Substitutions in a nanobody against a Cytophagales protein

The target was a putative restriction endonuclease domain-containing protein from Cytophagales.

Target sequence: MPTPVTSLTDLNLNNTYSYADYLTWQFTEVVELLRGKIMRRMGAPTDRHQALLGDLHAHFHTHLRRQACQVRIAPYDVRLPKPGRTADAAIYTVVLPDLCVICDPGKIEPRGCLGAPDLIIEIVSPRTAARDWKDKFDLYEEAGVLEYWIVLPQDNDISVFVLDETTARYRLVGEYAGPGPIPCRTLPGLNLNWADIFSENPA

Starting nanobody, numbered sequentially along the chain: QVQLVESGGGLVQPGGRLRLSCAASGFTSPLVFMQWYRQSPGTERELVAAILVPLGLTDYGDSVKGRFTISRDNAKTTVYLEMNSLKPEDTATYYCSAEDSYGDYWGRGTQVTVSS

All structures and effects were computed, and none was measured by experiment.

With P to I at position 30 and L to W at position 57, predicted affinity fell below that of the reference, the best design so far, here the starting nanobody. In CDR1, P30 had rested on the target's L172, and in CDR2, L57 on its V124 and W133. The variant could not be placed confidently, so its contacts were unknown.

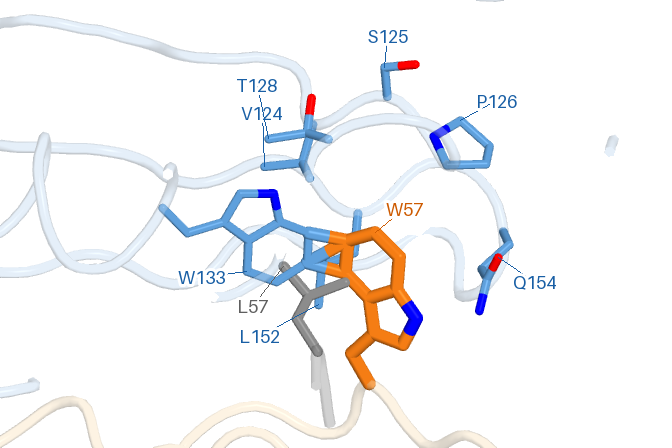
L to W at position 57 near target V124 and W133, with the old side chain gray, the new one orange and target residues blue. Dashes in these pictures mark polar contacts in a single prediction; the description keeps to bonds found in a majority of the models.

Changing L to N at position 55 and D to W at position 104 was predicted to reduce affinity. L55 had lain against the target's strand residues I150, L152 and S159, while D104 in CDR3 had formed a salt bridge with its R169. No reliable pose emerged, and losing either the hydrophobic side chain or the charge could have been responsible.

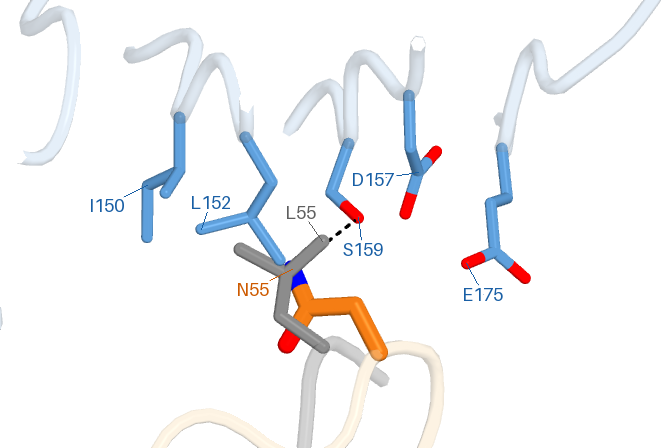
L to N at position 55, with target I150, L152 and S159.

With L to Y at position 55 and Y to L at position 102, the modelled interaction was disfavoured. A bulkier, partly polar ring replaced the leucine beside the target's I150, and CDR3 gave up the ring that had touched its T167. The binding geometry was too uncertain to show which mattered.

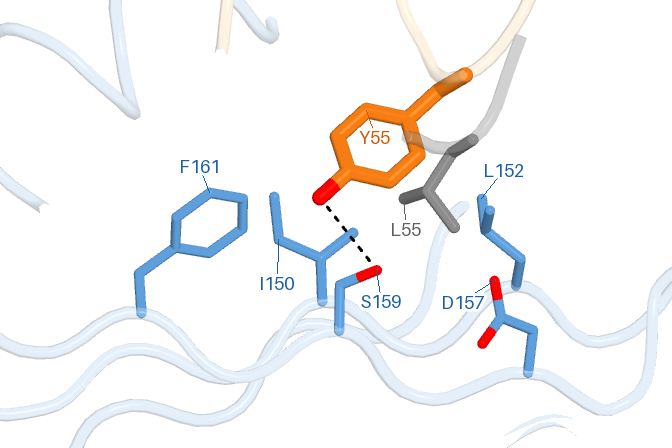
L to Y at position 55, with target I150, L152 and F161.

After P to H at position 54 and L to H at position 55, expected affinity stood below the reference's. P54 had packed against the target's F161 and L172, so adjacent polar rings now replaced nonpolar residues facing a largely hydrophobic surface. The prediction settled on no dependable pose.

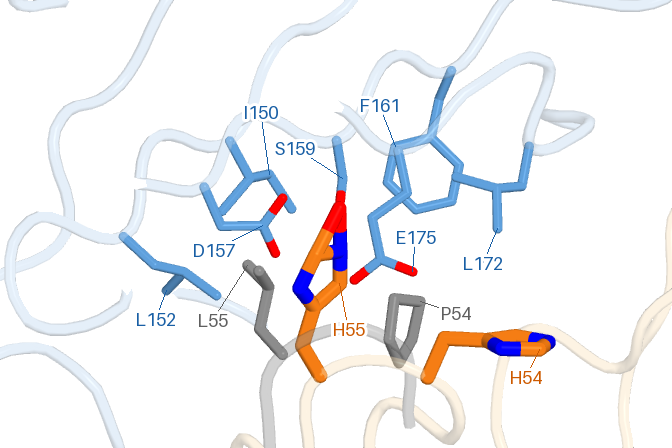
Histidine substitutions at positions 54 and 55, with target I150, F161 and L172.

The variant with L to S at position 57 and G to D at position 103 was computed to be affinity-reducing. Serine offered little to cover the target's V124 and W133, and aspartate replaced a flexible glycine that had only grazed its R169. Without a trustworthy pose, neither effect could be confirmed.

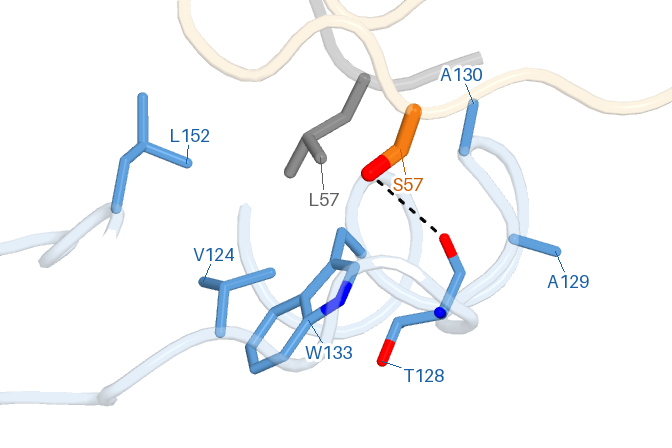
L to S at position 57, with target V124 and W133.

Under P to R at position 30 and D to K at position 59, binding was predicted to be disfavoured. D59 in CDR2 had packed against the target's A130 and R131 and hydrogen-bonded to the R131 backbone. Lysine reversed that charge, while arginine put a charge where proline had met the target's L172. The resulting placement was uncertain.

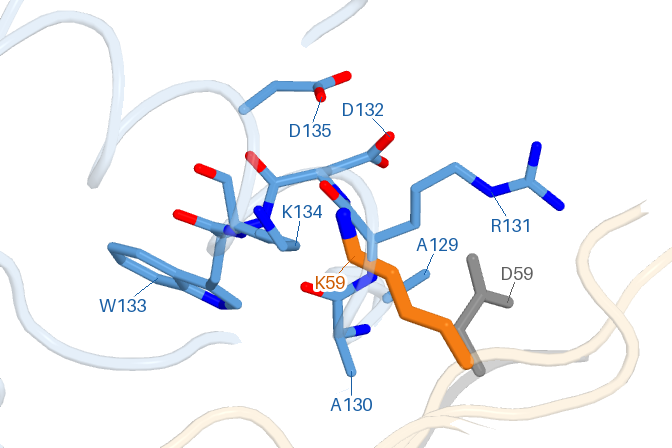
D to K at position 59, laid onto the earlier design's pose, with target A130 and R131.

L to G at position 57 with S to I at position 101 left computed affinity below the reference's. Glycine removed the side chain that had met the target's V124 and W133. S101 in CDR3 had touched the target's R171 and bonded through its own backbone to T167. No convincing complex was obtained to separate the effects.

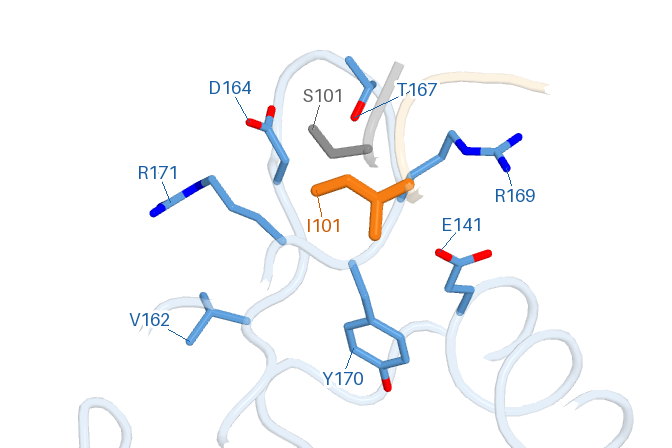
S to I at position 101, laid onto the earlier design's pose, with target T167, R169 and R171.

Combining Q to Y at position 35 with L to Y at position 57 was predicted to reduce affinity greatly. Q35 had only brushed the target's K134, whereas L57 had packed against its W133. The added rings may have been hard to accommodate, but the pose was too doubtful to tell.

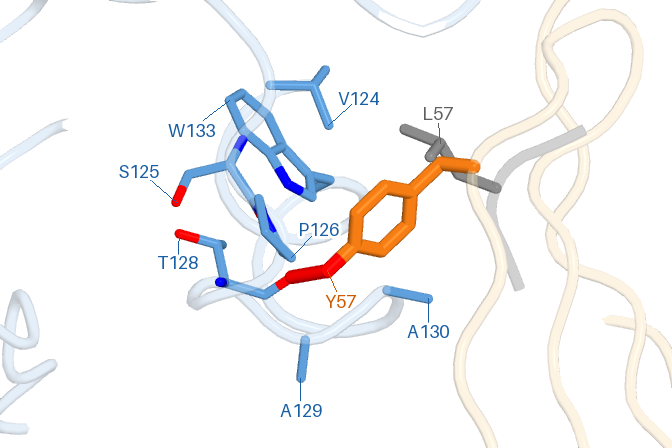
L to Y at position 57, with target V124, A130 and W133.

With F to Y at position 33 and P to H at position 54, the modelled interaction was strongly favoured, and this variant became the reference. The pose shifted. In CDR1, F33 had packed on the target's K134 and F137, whereas Y33 lay along helix residues A130, R131 and K134. H54 traded proline's packing for a hydrogen bond to the target's S159, and the binder's P30 moved from L172 onto F137, F161 and Y170. Neither substitution could be credited alone, though histidine at 54 was evidently tolerable in this setting.

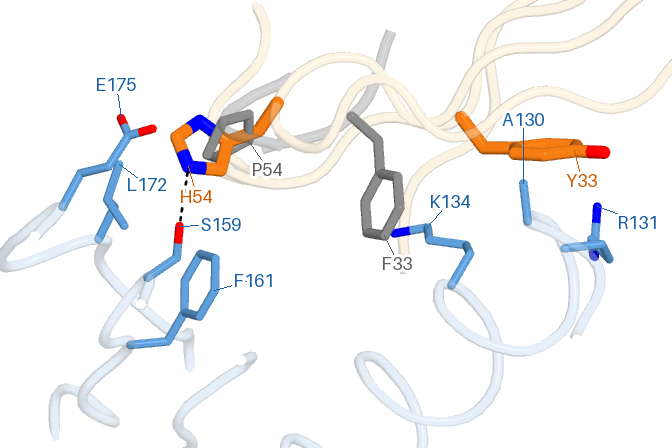
F to Y at position 33 and P to H at position 54, with target R131, K134 and S159.

After V to L at position 53, predicted affinity stood above the reference's, and the substitution was kept. Neither side chain at this CDR2 position touched the target consistently, so contacts did not explain the gain. An effect on loop shape was possible.

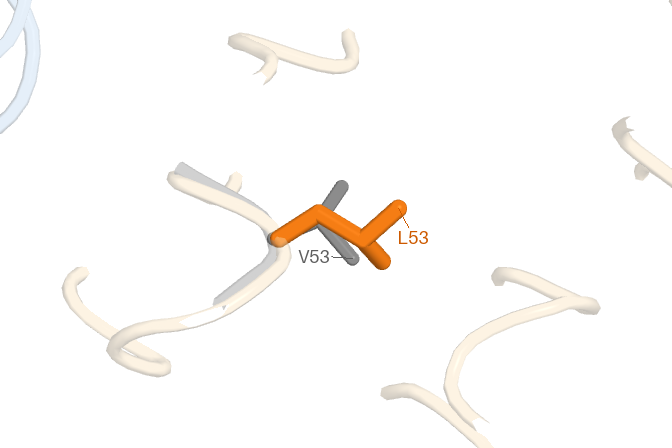
V to L at position 53, with no target residue close enough to draw.

L to M at position 31 with H to L at position 54 was computed to enhance affinity, and both were carried forward. L31 in CDR1 had touched the target's F137, and M31 reached F161 as well. H54, by then against the target's L172 and hydrogen-bonded to E175, gave way to a leucine packed on F161 and L172. Fuller hydrophobic coverage plausibly outweighed the lost bond, although the binder's L55 also left L152 and its E99 approached the like-charged D138.

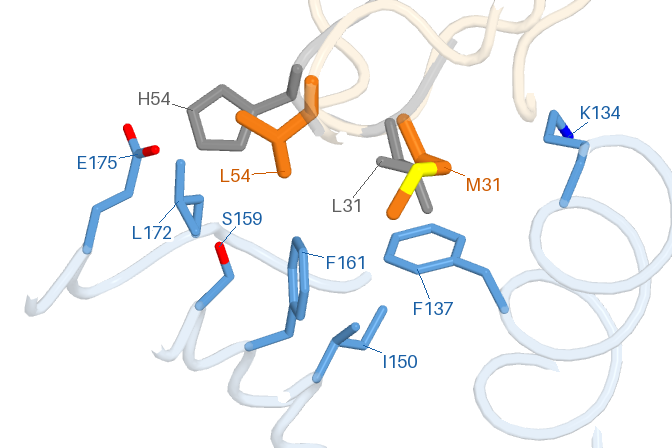
L to M at position 31 and H to L at position 54, with target F137, F161 and L172.

Under L to I at position 52 and D to E at position 100, the predicted interaction was essentially unaffected, and the reference stayed. Isoleucine in CDR2 kept leucine's packing on the target's A130, W133 and K134, and either acid in CDR3 only skimmed K134. Both substitutions conserved the local chemistry.

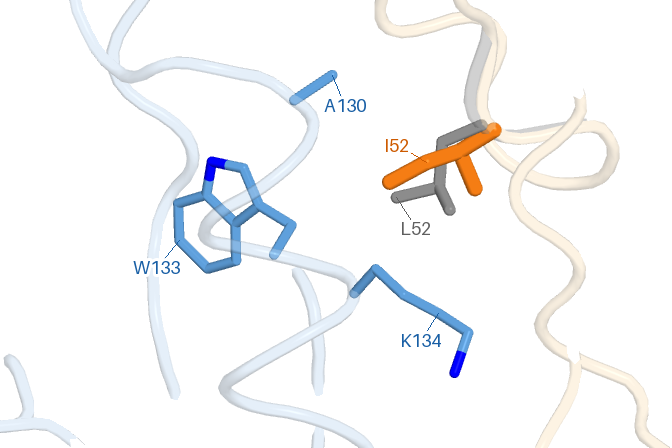
L to I at position 52, with target A130, W133 and K134.

D to N at position 59 put expected affinity far below the reference's. D59 had packed on the target's A129 and A130 and hydrogen-bonded to the backbone of A130 and R131, whereas N59 held no steady contact. A carboxylate suits the exposed backbone NH groups at the start of a helix, which probably explained why a neutral amide of similar size could not replace it.

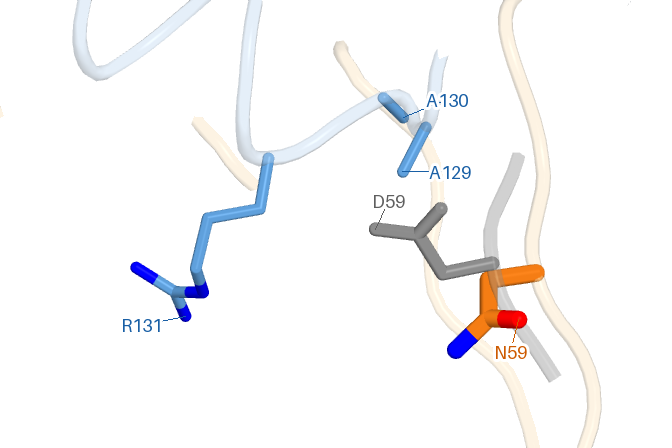
D to N at position 59, with target A129, A130 and R131.

The pairing of L to Q at position 55 and D to N at position 100 was predicted to be strongly affinity-reducing. L55 had packed on the target's I150, but Q55 made only glancing contacts nearby, and the binder's P30, M31 and L52 also lost some packing. Position 100 remained marginal to the target's K134. A polar group on the hydrophobic strands seemed the likelier cause, though the lost charge could have contributed.

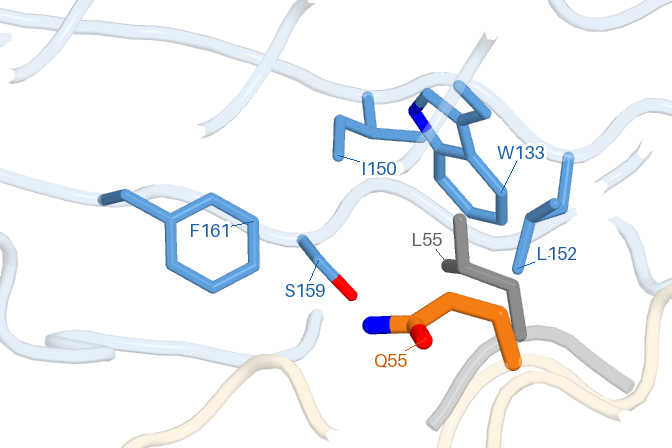
L to Q at position 55, with target I150, L152 and F161.

With Y to K at position 33, the computed interaction was heavily disfavoured. Y33 had spread across the target's A130, R131 and K134, while K33 hardly reached R131, and the salt bridge from the binder's E99 to R131 disappeared. Lysine lacked the ring's broad surface and was probably repelled by this basic patch.

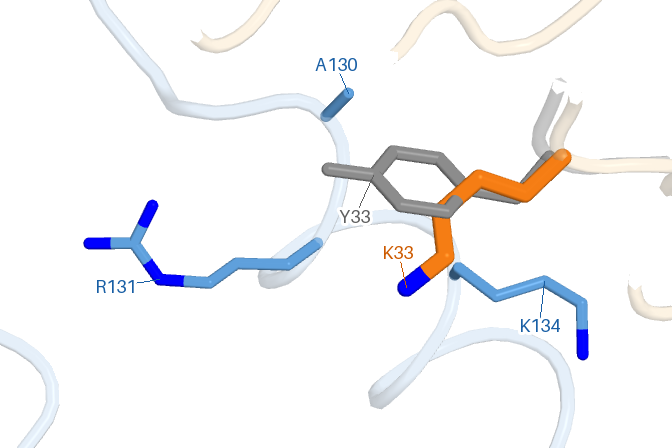
Y to K at position 33, with target A130, R131 and K134.

After L to Y at position 57 and T to Y at position 58, modelled affinity stood below the reference's. Y57 kept leucine's contacts with the target's V124, A130 and W133, reached L152 and hydrogen-bonded to the V124 backbone. Y58 packed on the target's T128, where threonine had only grazed A130. However, the binder's L52 lost W133 and its P30 lost F137, suggesting that the added bulk disturbed packing elsewhere.

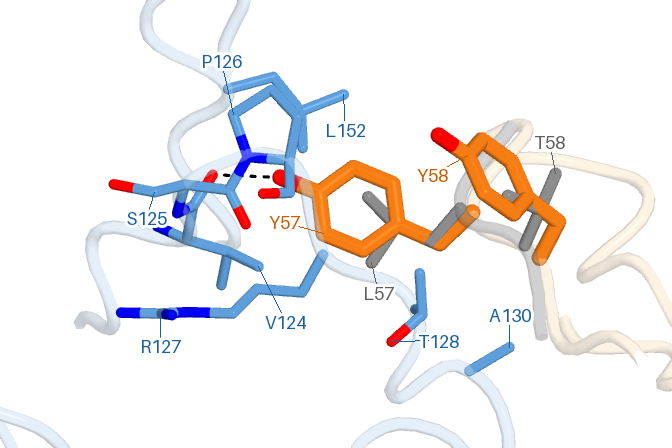
Tyrosine substitutions at positions 57 and 58, with target V124, T128 and L152.

S to Y at position 101 was predicted to be affinity-neutral and was not kept. Serine's hydrogen bond to the target's E141 was exchanged for packing and a hydrogen bond with its R169, apparently an even trade.

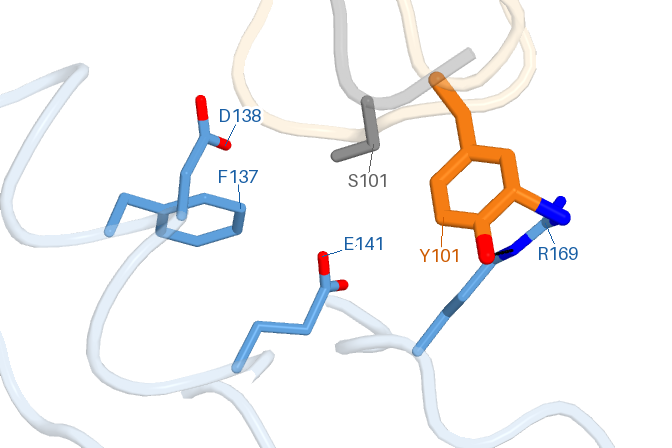
S to Y at position 101, with target E141 and R169.

The best design overall, predicted to bind far better than the start and with a confident interface, carried M31, Y33, L53 and L54.

Final sequence: QVQLVESGGGLVQPGGRLRLSCAASGFTSPMVYMQWYRQSPGTERELVAAILLLLGLTDYGDSVKGRFTISRDNAKTTVYLEMNSLKPEDTATYYCSAEDSYGDYWGRGTQVTVSS

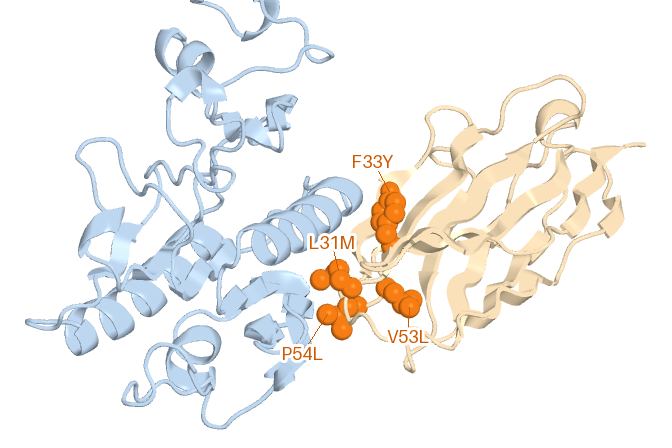
The final complex, with the target pale blue, the binder pale orange and side chains differing from the start as orange spheres.

The predictions favoured a binder that covered the target's hydrophobic helix and strand surface while anchoring the start of the helix. Single substitutions gave the clearest evidence: position 59 wanted aspartate against the backbone of target A130 and R131, position 33 wanted an aromatic ring along R131 and K134 (tyrosine in the best design), and position 53 preferred leucine to valine. Nonpolar P30, M31 and L54 covered the target's F137, F161 and L172, while leucines at 52, 55 and 57 covered its W133, I150 and V124. Salt bridges from the binder's K76 and E99 to target E175 and R131 added to this, and position 101 accepted serine or tyrosine.

The predictions argued against removing the charge at 59 or placing lysine at 33. Every variant that replaced L55 or L57 also fared worse, though always with a second substitution, so leucine remained the safer choice at both.